A leucine flanked by two arginines marks the binding site on the target, a redoxin domain-containing protein from Brevibacillus. The binder is a 68-residue helical miniprotein. All structures are computed, and effects on binding are judged by a model's score for the interface rather than measured.

Target sequence: MRVIQALYKYALPSTDGVRVSCGELLRDANGLVLVSFPFAFTETSEQALAWFRDHYSQFAEKNYRVVGLSVENVFTLKALREKLHLPYHLHSDANREVSRSLGILLPEVAGVRDVTDCSVLFVDRLRHIRRWTYGGGASDFERIQRELVKSEWVSA

Starting binder: SLADEITVAKLEKQILEVKALLKSGKLSKEGGINKYQEIMAGIDKLPNSMTERLPDMAEELKAVIIAQ

The two are predicted to dock like this:
């Protein structure tokens, strides 16, 4: 657990204009869904973010917090959120502190070192973390949603 | 700081109390989870240098909750 302390304590710039830690988000939530992606405005990243936009009510009904996570700066993420009309916020981990502690950094992609992987993470109320990678297409996210249901049974 | 030391002592006491209530059946598993979330939110606000035993104590509490 100590290796992931930064996730809960480190407040990241959020597209809602404040700095927020995932510990703060989880305090009164049934779970936290982190949608990790390497770059703003790529087809794969937009597909992932849009899928969680289009299925947002299913997560909100369960009192799950949905948050996008990337190493992009918060100003880039604000523009991305506006383009996609996301009902949830994006967190900027430009200093890699949270992503490194989660072990989700890729060494190098498109000439950029240490970028966040294409992954969905679920953090339950007991701080157990599950991770699934995605490549694209709705079938990946439908599978991840089914696995999230299984994770709920374990935490209860 | 002194305020942080007091917070540590309060959280340690809270962990021990919640463990006892769970083991005696006076607190439900769901109630234990809610208390765990409160405790962890408190720990999150402490400087890392001040948390010493709290992470280990919190892990013990989690094990008691899971065993319910």
């Amino acid at each position: 657990m100590r290796v992931i302390q930064a996730l809960y304590k480190y407040a990241l710039p959020s597209t809602d204009g404040v700095r927020v830690s995932c510990g703060e988000l989880l305090r009164d939530a049934n779970g936290l869904v982190l949608v990790s992606f390497p770059f703003a405005f790529t087809e794969t990243s937009e597909q992932a973010l849009a899928w969680f936009r289009d299925h947002y009510s299913q997560f909100a009904e369960k009192n799950y917090r949905v948050v996008g996570l990337s190493v992009e700066n918060v100003f880039t993420l604000k523009a991305l959120r506006e383009k996609l009309h996301l009902p949830y916020h994006l967190h900027s981990d430009a200093n890699r502190e949270v992503s490194r502690s989660l072990g989700i950094l890729l060494p190098e992609v498109a000439g950029v070192r240490d970028v966040t992987d294409c992954s969905v993470l679920f953090v339950d109320r007991l701080r157990h973390i599950r991770r699934w990678t995605y490549g694209g297409g709705a079938s990946d996210f439908e599978r991840i949603q089914r696995e999230l249901v299984k994770s709920e049974w374990v935490s209860a | 700081s002194l305020a942080d030391e007091i917070t540590v002592a309060k959280l340690e006491k809270q962990i021990l109390e919640v463990k006892a209530l769970l083991k005696s059946g006076k607190l439900s598993k769901e109630g234990g989870i809610n208390k765990y979330q409160e405790i962890m939110a408190g720990i999150d606000k402490l400087p890392n240098s001040m948390t010493e035993r709290l992470p280990d104590m919190a892990e013990e509490l989690k094990a008691v909750i899971i065993a319910q």

Each candidate is built from and compared with the baseline, the best design so far. Mutations always refer to the binder.

## Candidate 1

In I33K + E52V, the binder loses Ile33, which rests against target Arg125 and Leu126 from helix 2, and Glu52 in helix 3, which has no steady partner. The candidate is inferior by the score, and its placement is uncertain. Lysine may be a poor neighbour for both a leucine and a positive arginine, although E52V could contribute.

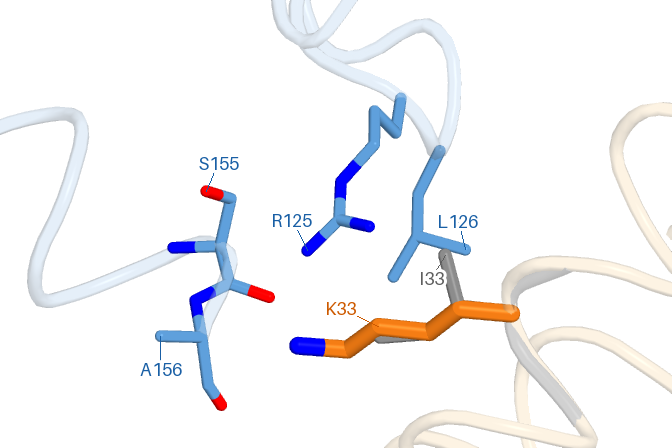
I33K is overlaid on the baseline pose near target Arg125 and Leu126, with the old side chain gray, the new one orange and target residues blue. The close-ups each come from a single predicted structure, whose polar contacts are dashed; some don't hold up in repeat predictions, and the text doesn't count them.

## Candidate 2

D44N + K45D alters the loop after helix 2. Binder Asp44 lies against target Tyr8 and forms a salt bridge with Arg127, while Lys45 makes no consistent contact. The pair is predicted to diminish binding, and no reliable pose emerges. Neutral asparagine cannot keep the salt bridge, which may account for part of the loss.

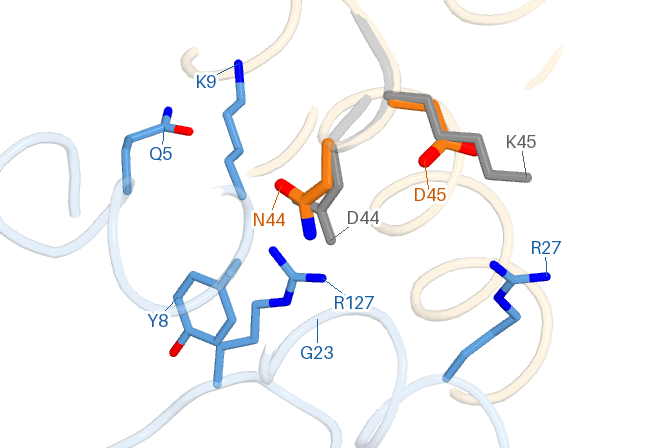
D44N + K45D is overlaid on the baseline pose near target Tyr8, Arg27 and Arg127.

## Candidate 3

P55N + I66E changes helix 3, where binder Pro55 contacts target Arg2 and Ile66 grazes Leu126 and His128. By the score this is inferior, with no dependable binding geometry. Both mutations make nonpolar positions polar, possibly weakening their packing.

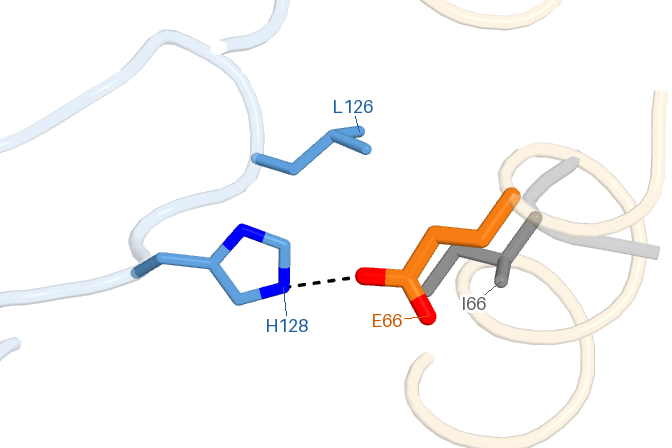
I66E is shown with target Leu126 and His128.

## Candidate 4

The mutations are Y36F + A41D + I66V. Binder Tyr36 in helix 2 leans on target Leu126, Ala41 brushes Arg27 and Arg127, and Ile66 skims Leu126 and His128. Predicted binding is essentially unchanged, so the baseline stands. Phe36 and Val66 keep their predecessors' contacts, and Asp41 adds a salt bridge with target Arg27 without net benefit in this combination.

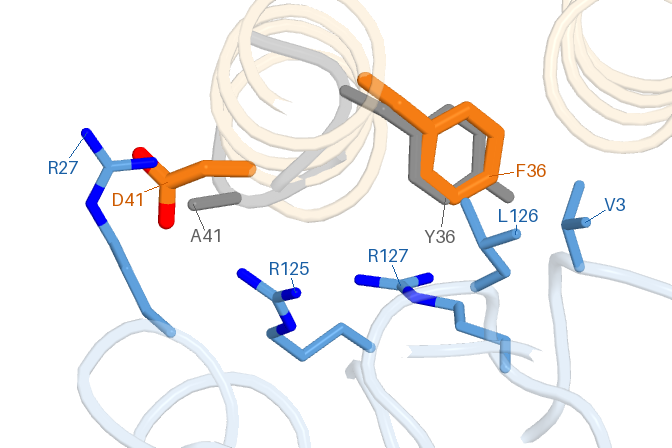
Y36F + A41D is shown with target Arg27, Leu126 and Arg127.

## Candidate 5

Y36F + P55Y replaces the binder tyrosine on target Leu126 and the proline beside target Arg2. The candidate is superior by the score and becomes the baseline. Phe36 stays on Leu126, while Tyr55 reaches target Gln5 as well as Arg2. The broader aromatic surface at position 55 is a plausible cause, though it is not tested alone.

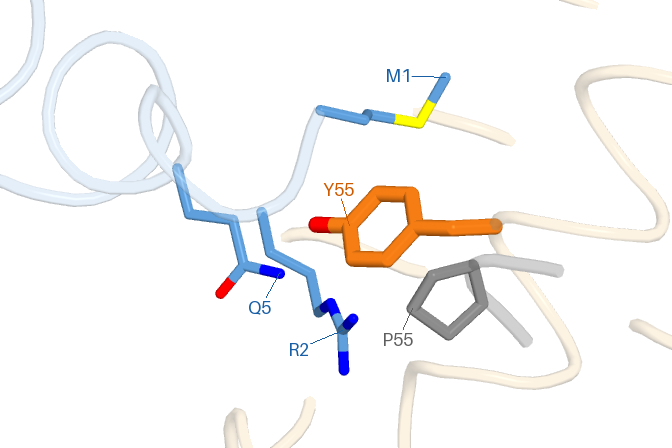
P55Y is shown with target Met1, Arg2 and Gln5.

## Candidate 6

In I33L + F36V + E59S, the outgoing residues contact the target at Arg125 (binder Ile33), Leu126 (Phe36) and Met1 (Glu59, helix 3). The set is predicted to diminish binding sharply, and the model cannot settle on a pose. Valine may be too short to cover Leu126 as an aromatic ring does, but the three effects cannot be separated.

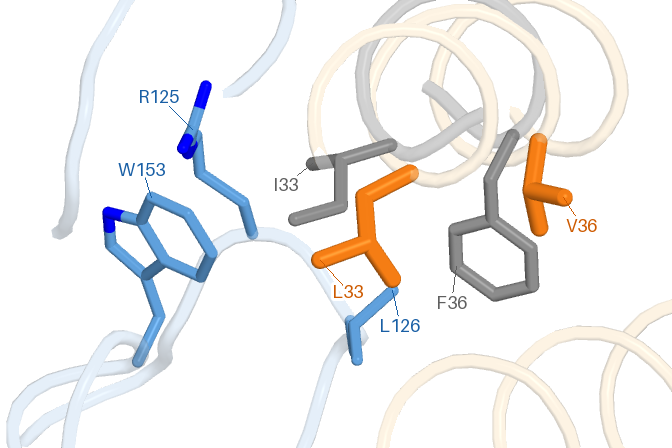
I33L + F36V is overlaid on the baseline pose near target Arg125, Leu126 and Trp153.

## Candidate 7

A41D + L46P replaces binder Ala41, now against target Arg27, and loop residue Leu46, whose backbone hydrogen-bonds to target Lys9. This pair is predicted to boost binding and is carried forward.

The binder shifts. Asp41 stays against Arg27 and hydrogen-bonds to the backbone of target Asp28, while Pro46 only grazes Tyr8 and Lys9. Binder Asn34 and Gln37 gain hydrogen bonds to target Arg125 and Arg127, respectively, and Asp44 loses its salt bridge. Since A41D brings no net gain in candidate 4, the benefit may depend on its context, perhaps a loop reshaped by proline.

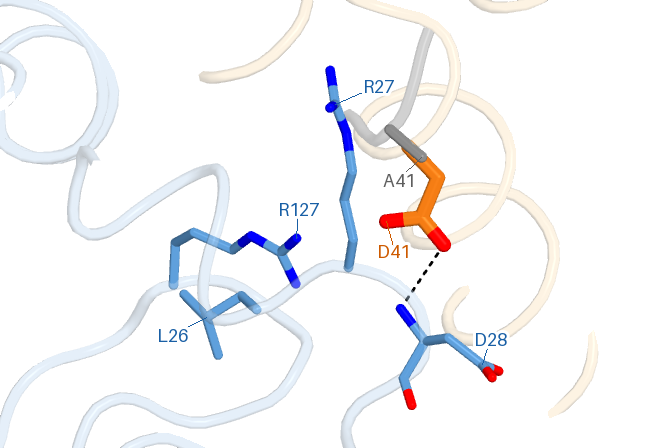
A41D is shown near target Arg27, Asp28 and Arg127, with the old binder overlaid on the new pose.

## Candidate 8

E5K + I66V involves two peripheral positions. Binder Glu5 in helix 1 has no regular partner, and Ile66 lightly meets target Leu126 and Ser155. The result is superior by the score and becomes the baseline. Lys5 remains without a partner and Val66 is still marginal, so their own contacts do not explain the gain. Elsewhere, binder Met40 now meets target Ile4 and Ile43 meets Tyr8, while Gln37 loses some hydrogen bonds.

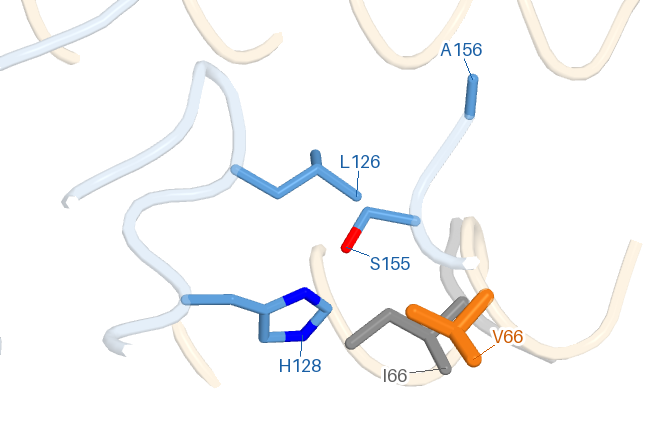
I66V is shown with target Leu126, His128 and Ser155.

## Candidate 9

D41L + E52G + Y55D spans helices 2 and 3. Binder Asp41 hydrogen-bonds with target Arg27 and Asp28 and pairs with Arg127, Glu52 brushes Gln5, and Tyr55 covers Ile4, Gln5 and Tyr8. The model predicts diminished binding.

In a shifted pose, Leu41 keeps only its packing against Arg27, and Gly52 grazes target Arg2. Asp55 contacts Arg2 and hydrogen-bonds to Gln5 but leaves Ile4 and Tyr8. Lost polar contacts at 41 and lost aromatic packing at 55 may both matter.

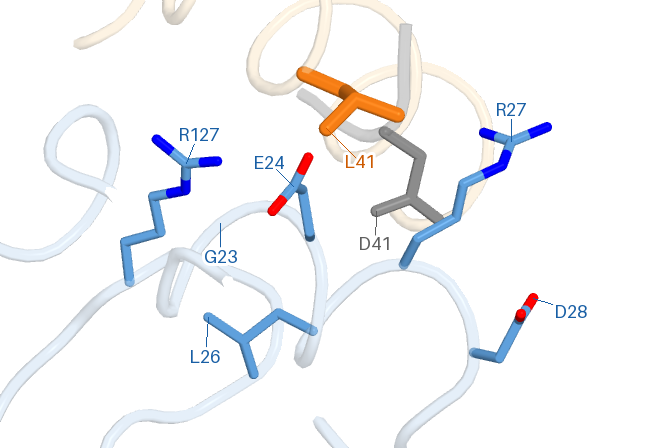
D41L is shown with target Arg27, Asp28 and Arg127.

## Candidate 10

E30D + F36L modifies helix 2, where binder Glu30 forms a salt bridge with target Arg125 and Phe36 lies against Leu126 and Arg127. The candidate is far inferior by the score and has no trustworthy pose. Although charge and hydrophobicity are preserved, aspartate has less reach and leucine lacks a flat ring, suggesting that size and shape matter here.

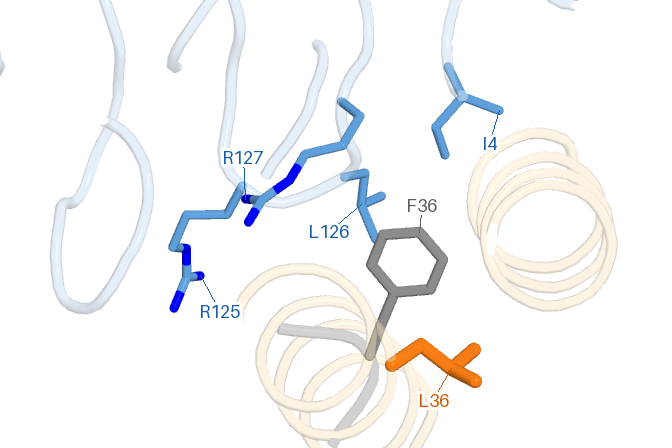
F36L is overlaid on the baseline pose near target Ile4, Leu126 and Arg127.

## Candidate 11

The next set is Q37H + K45M + E52Q. Binder Gln37 hydrogen-bonds to the backbone of target Ala29 and rests on Arg125, Lys45 now forms a salt bridge with target Glu24, and Glu52 skims Gln5. Predicted binding diminishes greatly, and the placement becomes uncertain. Histidine may not reproduce the reach of glutamine's flexible amide, and methionine cannot form the salt bridge.

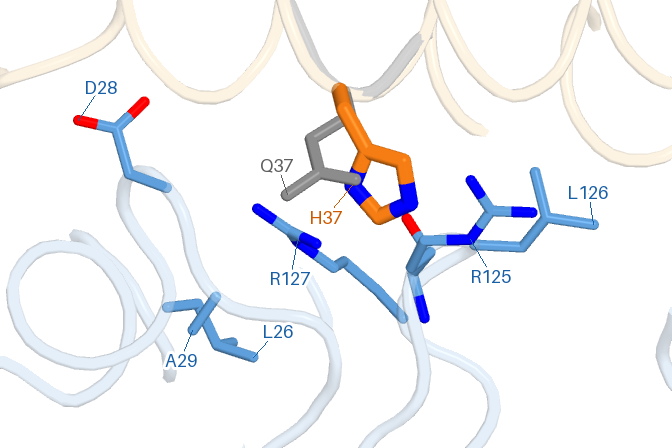
Q37H is overlaid on the baseline pose near target Leu26, Ala29 and Arg125.

## Candidate 12

M40Q + Y55E replaces two binder residues that share target Ile4 and Tyr8, with Tyr55 also touching Gln5. By the score, the result is markedly inferior. The pose moves, with Gln40 hydrogen-bonding to target Arg127 and Glu55 lying against Arg2 and Gln5. Neither covers Ile4 or Tyr8, and new salt bridges from binder Asp41 and Asp44 apparently cannot compensate.

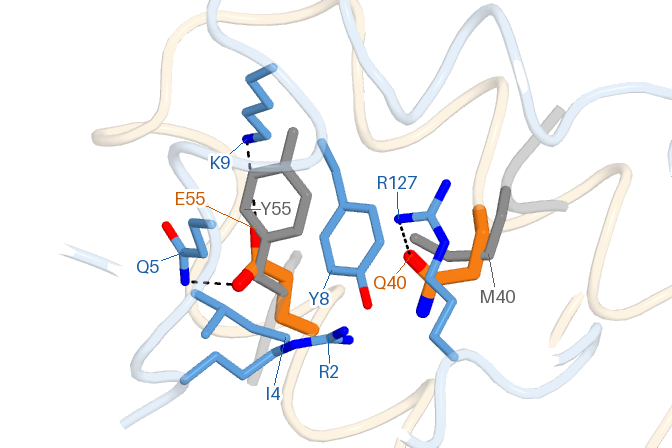
M40Q + Y55E is shown with target Arg2, Ile4, Tyr8 and Arg127.

## Candidate 13

In D41N + Y55W + K62S, binder Asp41 engages target Arg27 and Arg127 but sits near the like charge of Asp28. Tyr55 lies over target Ile4, Gln5 and Tyr8, and Lys62 in helix 3 against Leu126 and His128. The combination is predicted to boost binding and is adopted as the baseline.

Asn41 hydrogen-bonds to the Arg27 backbone, Trp55 extends its coverage to target Arg2, and Ser62 hydrogen-bonds to His128. Binder Gln37 also regains bonds to target Leu26 and Arg127. Relief of charge repulsion, a larger ring and new hydrogen bonds could each contribute.

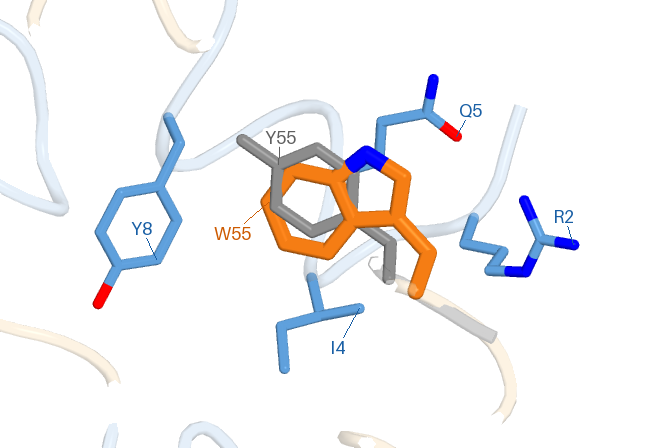
Y55W is shown with target Arg2, Ile4, Gln5 and Tyr8.

## Candidate 14

E59I + V66L replaces binder Glu59, which contacts target Ile4 and forms a salt bridge with Arg2, and Val66, at the fringe of Leu126 and His128. The candidate is comparable by the score, and the baseline is retained. Ile59 keeps the packing without the salt bridge, and Leu66 settles against His128. Added nonpolar contact may offset the lost charge pair.

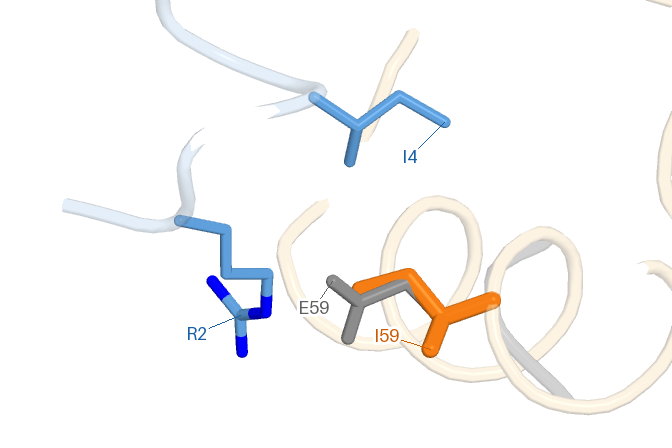
E59I is shown with target Arg2 and Ile4.

## Candidate 15

M40N + N41D changes adjacent helix 2 residues. Binder Met40 spans target Ile4, Tyr8 and Arg127, and Asn41 hydrogen-bonds with Arg27. Binding is predicted to diminish substantially. Asn40 hydrogen-bonds to Arg127 but abandons Ile4 and Tyr8, while Asp41 trades its hydrogen bonds for a salt bridge with Arg27. Because earlier baselines tolerate Asp41, the loss of methionine is the likelier cause, consistent with candidate 12.

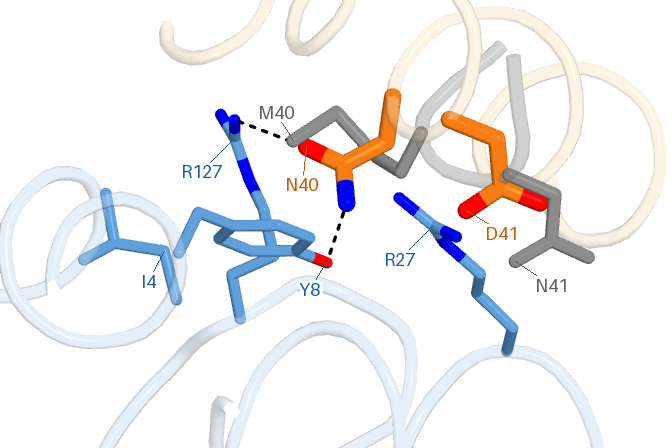
M40N + N41D is shown with target Ile4, Tyr8, Arg27 and Arg127.

## Candidate 16

In N34R + E52I, binder Asn34 only grazes target Arg125, whereas Glu52 now holds Arg2 through a salt bridge and a backbone hydrogen bond. The pair is inferior by the score. Arg34 finds no stable partner, and Ile52 merely brushes target Gln5. Losing the Arg2 pairing may be costly, as may adding positive charge near Arg125.

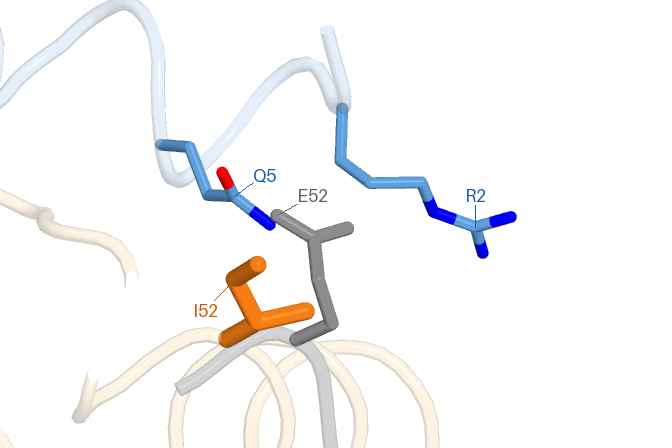
E52I is shown with target Arg2 and Gln5.

## The resulting design

Candidate 13 is the overall best, far superior to the start by the score and with a confidently predicted interface. It carries E5K + Y36F + A41N + L46P + P55W + K62S + I66V.

Final binder: SLADKITVAKLEKQILEVKALLKSGKLSKEGGINKFQEIMNGIDKPPNSMTERLWDMAEELSAVIVAQ

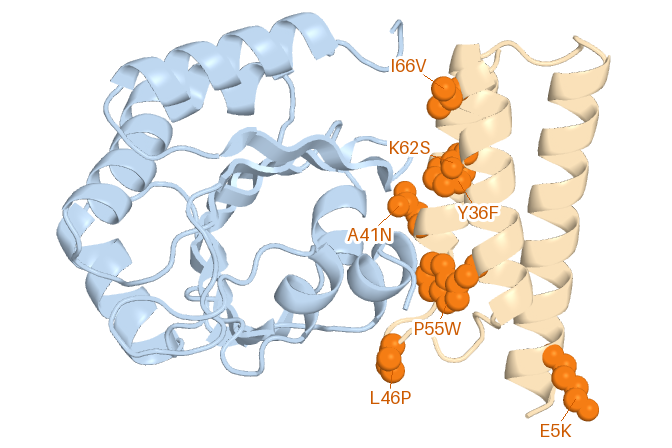
The final complex is shown with the target pale blue, the binder pale orange and side chains that differ from the start as orange spheres.

## What the target wants

The predictions favor nonpolar cover for two target patches, although every candidate combines mutations, so individual roles remain inferences. Over Ile4 and Tyr8, they favor methionine at binder position 40 and a large aromatic at 55, supported by Ile43 and Pro47. Around Leu126, they favor Ile33 and an aromatic at 36, with Ile65 alongside.

Polar contacts surround these patches. Binder Glu30 pairs with target Arg125, and Glu52, Asp56 and Glu59 pair with Arg2, though position 59 also tolerates isoleucine. The amides of binder Gln37 and Asn41 suit the target backbone at Leu26 and Arg27, and Ser62 suits His128.

The predictions disfavor amide or acidic side chains at 40 and 55, aliphatic replacements at 36, and added positive charge near target Arg125. Every candidate that alters Glu30, Gln37 or Glu52 is also inferior by the score. On this arginine-rich surface, extra salt bridges do not appear to make up for lost nonpolar packing.